The binder covers a surface of Clostridium isochorismatase hydrolase made up of a phenylalanine-rich helical stretch and a neighbouring loop, with basic residues around the rim. Every structure and binding outcome here comes from computational prediction, not measurement.

Target sequence: MKKALLVIDAQEDFIGEQRNKKRFNYEEVDELVRNMNNKIRIYEKNKDEVIYIAHVLTSSFFNKKIFGYGIAGSFGAKIDKRIKIVSENYFEKQFANAFKNNNLIKFIKDNKIDEVELIGVDGTGCIAGTAKGAVHIGLKVTISNDAVGTRNIEKLLKISTKLKSFGVAYI

Starting minibinder, 82 residues: SEDDYPPGSVAAHLYRLQQFLEAGDASLSELREGARILFFLYELQGPDAEDDPAARRVADTLRRQLAAEGVDFDEVMRRLRQ

Predicted starting complex, target first:
Amino acid sequence: MKKALLVIDAQEDFIGEQRNKKRFNYEEVDELVRNMNNKIRIYEKNKDEVIYIAHVLTSSFFNKKIFGYGIAGSFGAKIDKRIKIVSENYFEKQFANAFKNNNLIKFIKDNKIDEVELIGVDGTGCIAGTAKGAVHIGLKVTISNDAVGTRNIEKLLKISTKLKSFGVAYI
Amino acid sequence: SEDDYPPGSVAAHLYRLQQFLEAGDASLSELREGARILFFLYELQGPDAEDDPAARRVADTLRRQLAAEGVDFDEVMRRLRQ
Repeated sequence: MKKALLVIDAQEDFIGEQRNKKRFNYEEVDELVRNMNNKIRIYEKNKDEVIYIAHVLTSSFFNKKIFGYGIAGSFGAKIDKRIKIVSENYFEKQFANAFKNNNLIKFIKDNKIDEVELIGVDGTGCIAGTAKGAVHIGLKVTISNDAVGTRNIEKLLKISTKLKSFGVAYI
Repeated sequence: SEDDYPPGSVAAHLYRLQQFLEAGDASLSELREGARILFFLYELQGPDAEDDPAARRVADTLRRQLAAEGVDFDEVMRRLRQ
């Protein structure tokens, strides 16, 4: 069994100190960051793969007007400065499912990875979409509750029940 | 109005997208990007996202405006699912 940790959307716009906190109203972000870094350290120590995924939109007026976050080249698109960086494995996405990026799929296959653990944000958005995508391509999937930020806990209960039925493990 | 929706919610994004499309001057490339945005919002919303009235309104507007450009919205969305 070969494992990878996917650090999803841990970006300045979503969890950063200067984020729009009304929009990205994650609670206890300092603890979330610590928990993510603890996972990163474990994977680094075990010589397992660590992969950073960023939600990055083209720098168009259209994307700025509709979303206003994750814009290519902006400070907000950068991985949050508090996140421990232990590899150069970095992939961008414009969908909730990170496996829409064919280079990520290629990396998974080239490194013979058959199990992924997901951390980051949001538990009902990109984490859920990527978990579903990972199941679809035959990966064993684990989601670490304490290292995942979720804005809507009631929605998470519904979505996690569905993902568990697909074989996703929540730890 | 936009103030009726939680900031940064799927509903707020659907509202902004619909407002942009209702201006009636989106280019073909903007209409195609609008379809990609709608697909992303389906992903965020989860099961039954296509049944949400706001999402249906955006889809209907995109279908009409893409058809005026000779493009089949349903084919665009099918390719995005692949």

Binder helix 1 lies against the target's Phe62, Ile66 and Phe67, while helix 2 reaches from that patch to the loop carrying Phe95. Each variant is made from the working design, the best so far, and compared with it.

G8E+E43Y changes the binder's Gly8, which grazes target Arg23 and Arg151, and Glu43, which hydrogen-bonds to the target backbone at Ala96 and Asn97. This variant is predicted to be a much weaker binder than the starting design. It cannot be placed reliably on the target, perhaps because tyrosine cannot reproduce the carboxylate's hydrogen bonds.

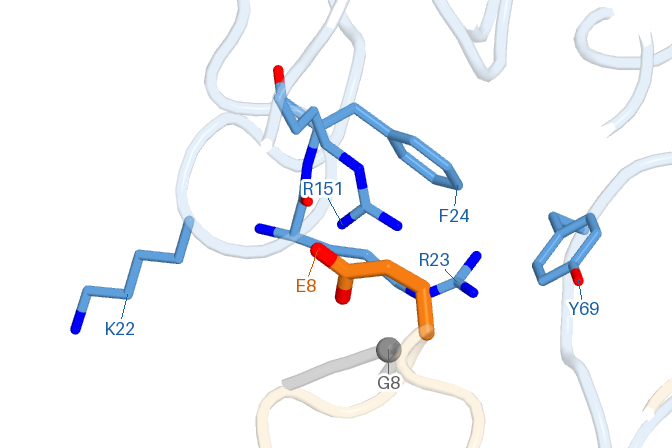
G8E laid onto the earlier pose near Arg23 and Arg151, with the old side chain gray, the new one orange and target residues blue. Here and below, any dashes link polar atoms that lie close in one sampled model; some don't hold up in repeat predictions, and the text doesn't count them.

F40Y+L80E alters Phe40, nestled among target His55, Phe67, Phe95 and Ala96, and Leu80 on helix 4, which rests against Phe95. Predicted binding is weaker than the working design's. Tyr40 keeps the same neighbours, but Glu80 loses Phe95. Either a hydroxyl or a charge may be costly in these nonpolar surroundings.

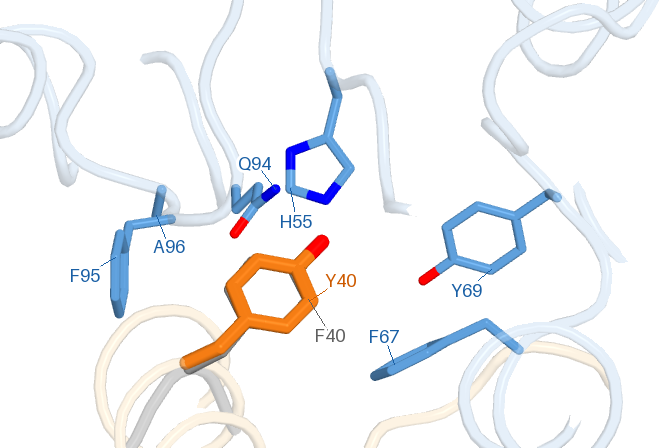
F40Y among target His55, Phe67, Phe95 and Ala96.

I37W+F40I changes Ile37, which touches target Phe62, Ile66 and Phe67, and Phe40 one helical turn away. With these mutations, the modelled binder holds the target less tightly. Trp37 adds target Leu57 and a hydrogen bond to Asn63, but Ile40 retains only Phe95, and binder Glu43 loses its bond to Asn97. The added bulk apparently cannot make up for the missing ring.

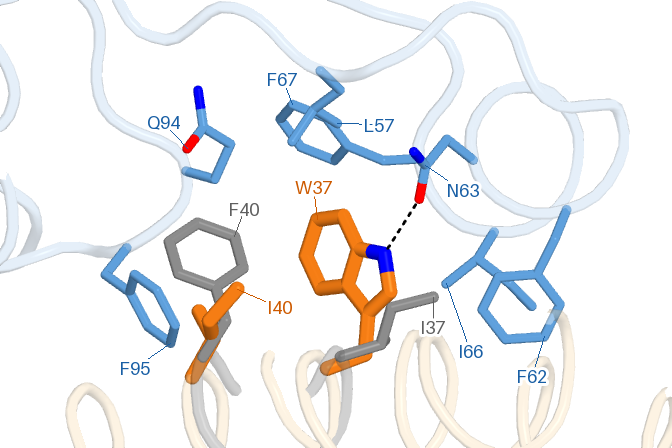
I37W+F40I with target Leu57, Phe62, Asn63 and Phe95.

R16Y+R36Y replaces two arginines that hydrogen-bond to the target backbone, Arg16 at Ile66 and Arg36 at Gln94. The variant is a weaker binder in the prediction. Tyr16 only brushes Ile66, and Tyr36 lies against target Phe95. Both backbone bonds disappear, as does one from binder His13, which plausibly explains the decline.

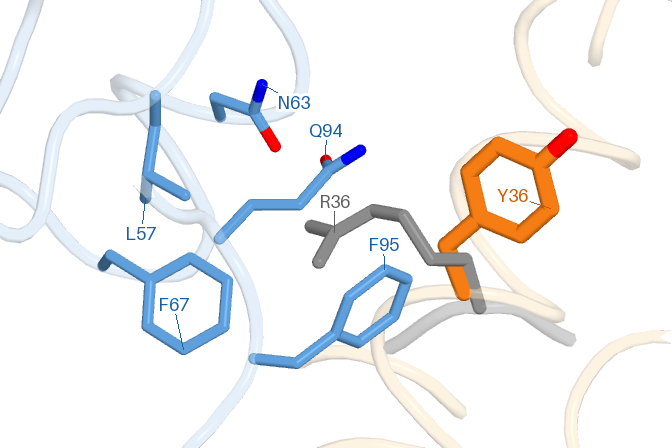
R36Y beside target Gln94 and Phe95.

P7M+F40M changes Pro7, a loop residue against target Arg23, and Phe40, which spans target Phe67 and Phe95. Computed binding falls far below the working design's, and no dependable complex emerges. Flexible methionines may give up both the loop's stiffness and the ring's flat packing face.

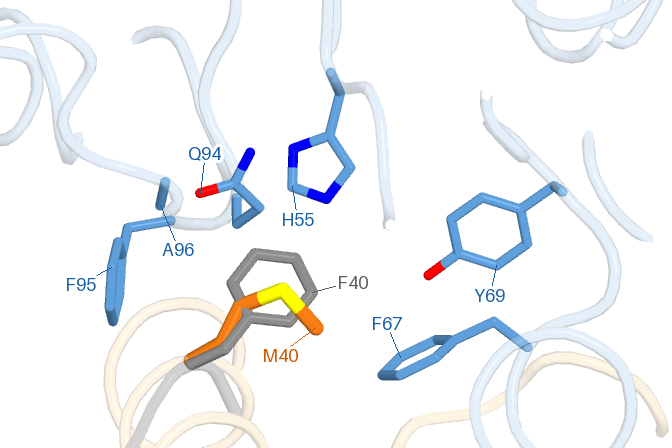
F40M with target His55, Phe67 and Phe95.

R16K+E43S alters Arg16, bonded to the backbone of target Ile66, and Glu43, bonded to that of Ala96 and Asn97. With this pair, the binder is expected to bind much less tightly. Its placement is uncertain. Lysine preserves the charge but offers fewer hydrogen-bond donors, and serine is probably too short to reach the loop.

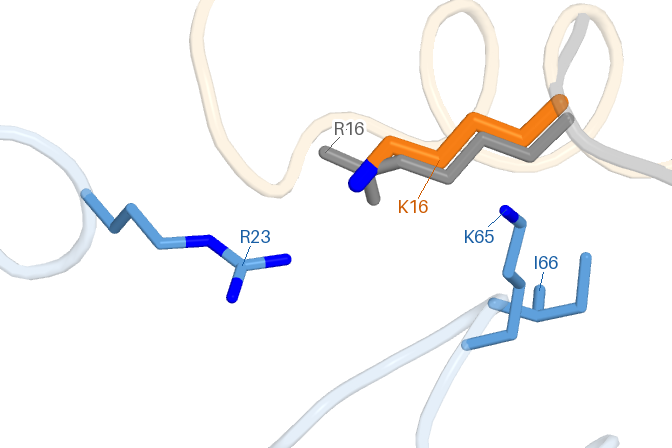
R16K near target Arg23, Lys65 and Ile66.

E43Q+L80A changes two binder residues that both touch target Phe95. This variant is predicted to be a far weaker binder, with no well-defined position on the target. Glutamine nearly matches glutamate in shape, so the charge may matter for engaging backbone NH groups, although the shortened residue 80 could also be responsible.

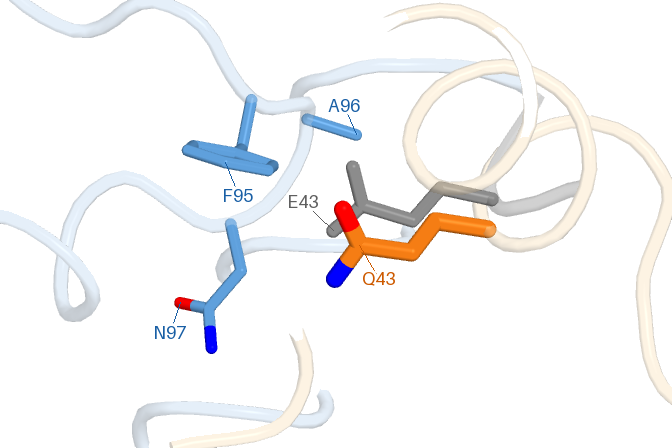
E43Q beside target Phe95, Ala96 and Asn97.

H13Y+L44V replaces His13, which bonds to the backbone of target Ile66 and touches Phe67 and Tyr69, and Leu44, which meets target Gly125 and Lys155. Predicted binding is stronger, and both mutations enter the working design. Tyr13 hydrogen-bonds to target Arg23 and lies against it, Ile66 and Phe67, while Val44 keeps leucine's contacts. The longer aromatic side chain may link patch and rim, but its effect is not isolated.

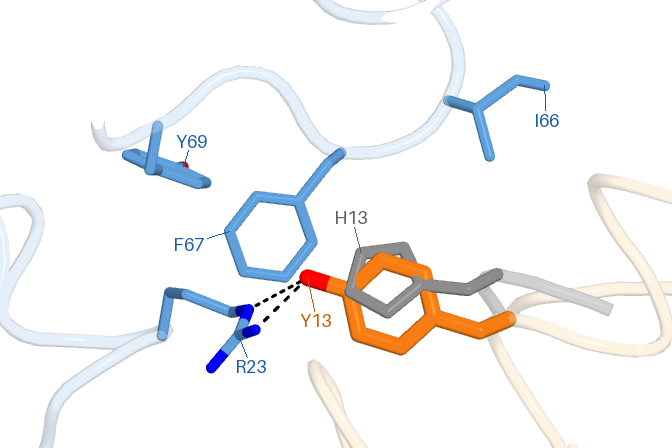
H13Y among target Arg23, Ile66, Phe67 and Tyr69.

E43M+L80D changes Glu43, the partner of the target's Ala96 and Asn97 backbone, and Leu80 beside target Phe95. With these mutations, the binder is modelled as binding much less tightly. Its contacts cannot be assigned with confidence. Methionine presumably forfeits the hydrogen bonds, while aspartate brings charge to an aromatic surface.

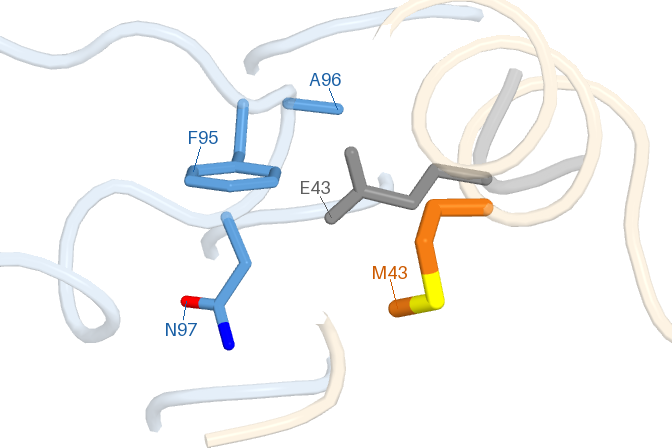
E43M laid onto the earlier pose beside target Phe95, Ala96 and Asn97.

F20W+L80V alters Phe20, which contacts target Phe61, Phe62, Lys65 and Ile66, and Leu80 at target Phe95. The variant is computed to be a weaker binder than the working design. Trp20 loses Ile66, whereas Val80 keeps its partners. The indole may be too large to settle against this helix.

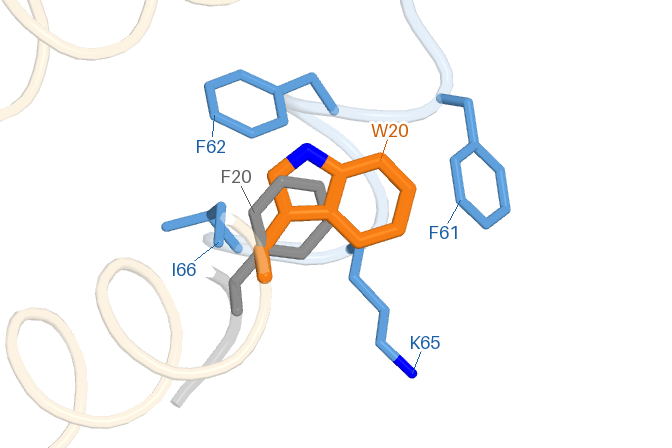
F20W against target Phe61, Phe62, Lys65 and Ile66.

Q45M+L80A changes Gln45, in glancing contact with target Lys155, and Leu80, which meets target Phe95 and Lys100. Predicted binding is much weaker. Met45 finds no lasting partner, Ala80 keeps both of leucine's, and binder Pro7 loses a backbone bond to target Arg151. These small changes do not explain so large a drop.

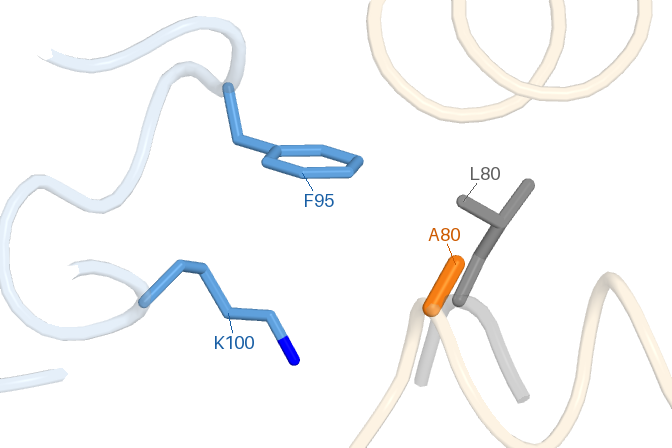
L80A beside target Phe95 and Lys100.

R36I+F39I replaces Arg36, now hydrogen-bonded to target Asn63 and the Gln94 backbone, and Phe39, which leans on target Phe95. With this pair, the binder is predicted to bind more tightly, and it becomes the working design. Both isoleucines touch Phe95, Ile36 also meets Gln94, and binder Phe40 regains a contact with target Phe67. Compact nonpolar side chains may seat the helix well enough to offset the lost bonds.

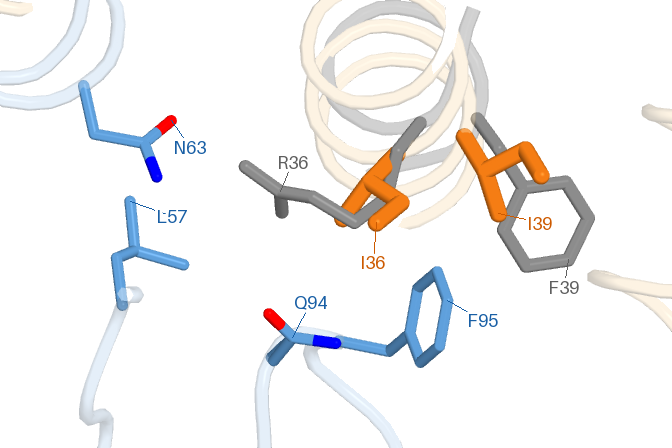
R36I+F39I with target Asn63, Gln94 and Phe95.

I37R+F40L changes Ile37, against target Phe62 and Ile66, and Phe40, between target His55, Phe67, Phe95 and Ala96. The variant is expected to be a much weaker binder, and has no reliable bound arrangement. A charge in the hydrophobic patch and the removal of a ring are both plausible causes.

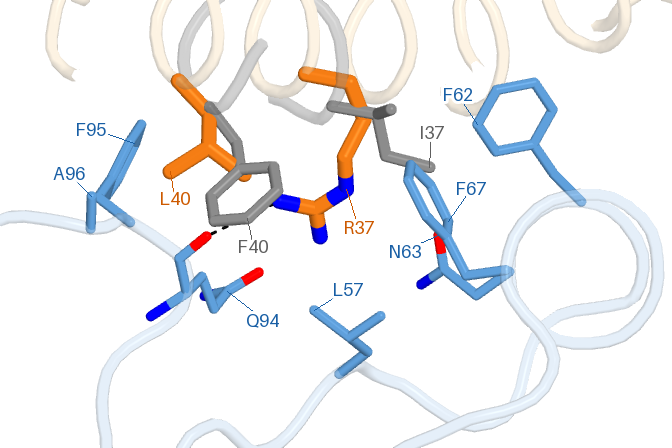
I37R+F40L with target Phe62, Phe67 and Phe95.

E30D+F40L pairs the same replacement of Phe40 with a change at Glu30, which touches target Phe62. Computed binding is far weaker than the working design's, and the complex is again poorly defined. The shared F40L suggests that leucine cannot fill the ring's space, though it is never tested alone.

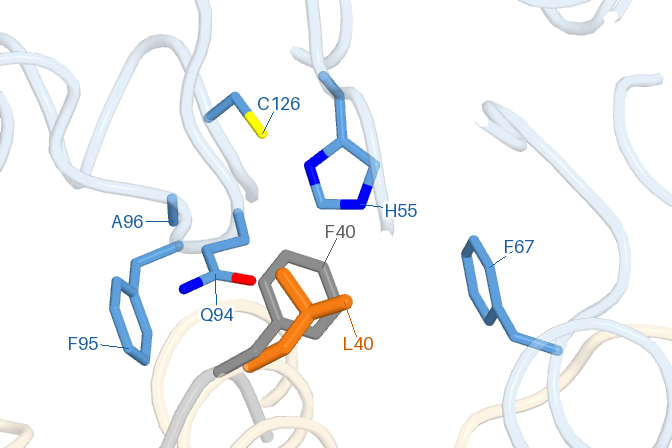
F40L among target His55, Phe67, Phe95 and Ala96.

F20L+I39F changes Phe20, on target Phe61, Phe62, Lys65 and Ile66, and returns Ile39, on target Phe95, to phenylalanine. This variant is predicted to be a stronger binder and becomes the working design. Both positions keep their partners, while binder Leu21 reaches target Phe62 and binder Glu33 bonds to Asn63. The smaller leucine may let its neighbours approach, but the restored ring could contribute too.

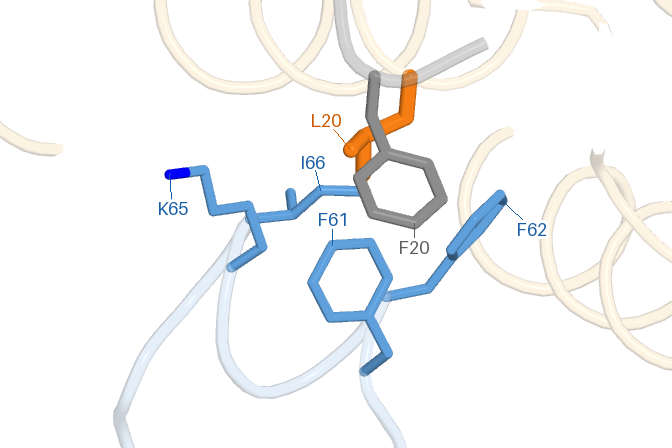
F20L against target Phe61, Phe62, Lys65 and Ile66.

L17F+L20Y replaces two helix 1 leucines that both contact target Phe62 and Ile66. With these mutations, the modelled binder holds the target much less tightly. The rings keep the leucines' partners, but binder Tyr13 loses Ile66, Leu21 loses Phe62, and Glu33 loses its bond to Asn63. The extra bulk may prop the surfaces apart.

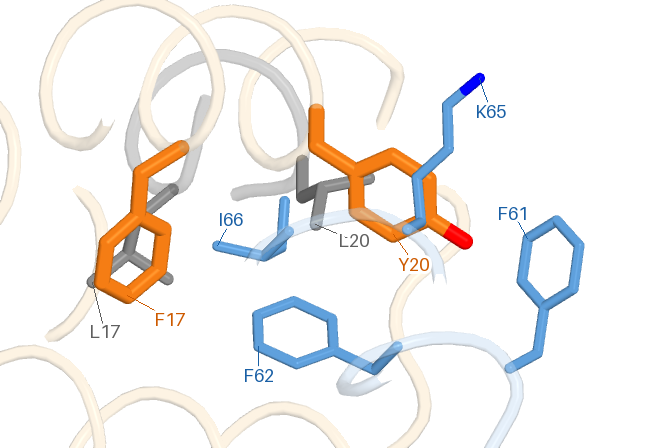
L17F+L20Y against target Phe61, Phe62, Lys65 and Ile66.

The best design overall carries H13Y+F20L+R36I+L44V. It is predicted to bind far more strongly than the starting design, with a confidently modelled interface.

Final sequence: SEDDYPPGSVAAYLYRLQQLLEAGDASLSELREGAIILFFLYEVQGPDAEDDPAARRVADTLRRQLAAEGVDFDEVMRRLRQ

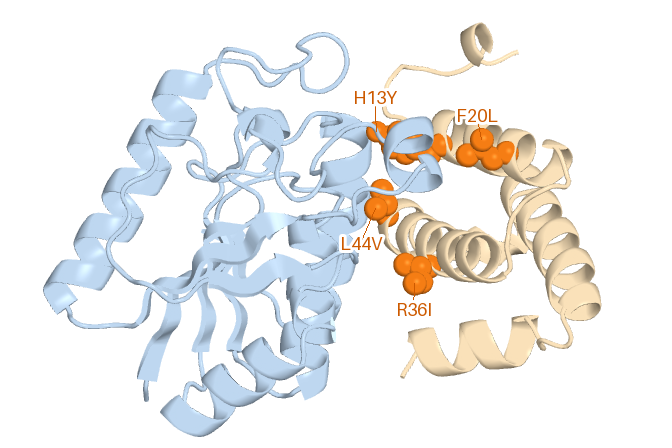
The final complex, with the target pale blue, the binder pale orange and side chains that differ from the start as orange spheres.

The predictions favor a binder that covers the target's Phe62, Ile66 and Phe67 with moderately sized aliphatic side chains at positions 17, 20 and 37, alongside tyrosine at 13. Around target Phe95, they favor isoleucine at binder position 36, a hydrophobic residue at 39 and leucine at 80, with valine accepted at 44 on the edge. The binder's Phe40 bridges the two patches, and its Glu43 engages the target backbone at Ala96 and Asn97. Every variant that replaces either is predicted to bind more weakly, so both are worth keeping.

The predictions discourage larger rings at 17 and 20, bulk or charge at 37, acidic or smaller residues at 80, and giving up Arg16's bond to the target backbone. Because all mutations come in pairs, each single-position preference remains an inference.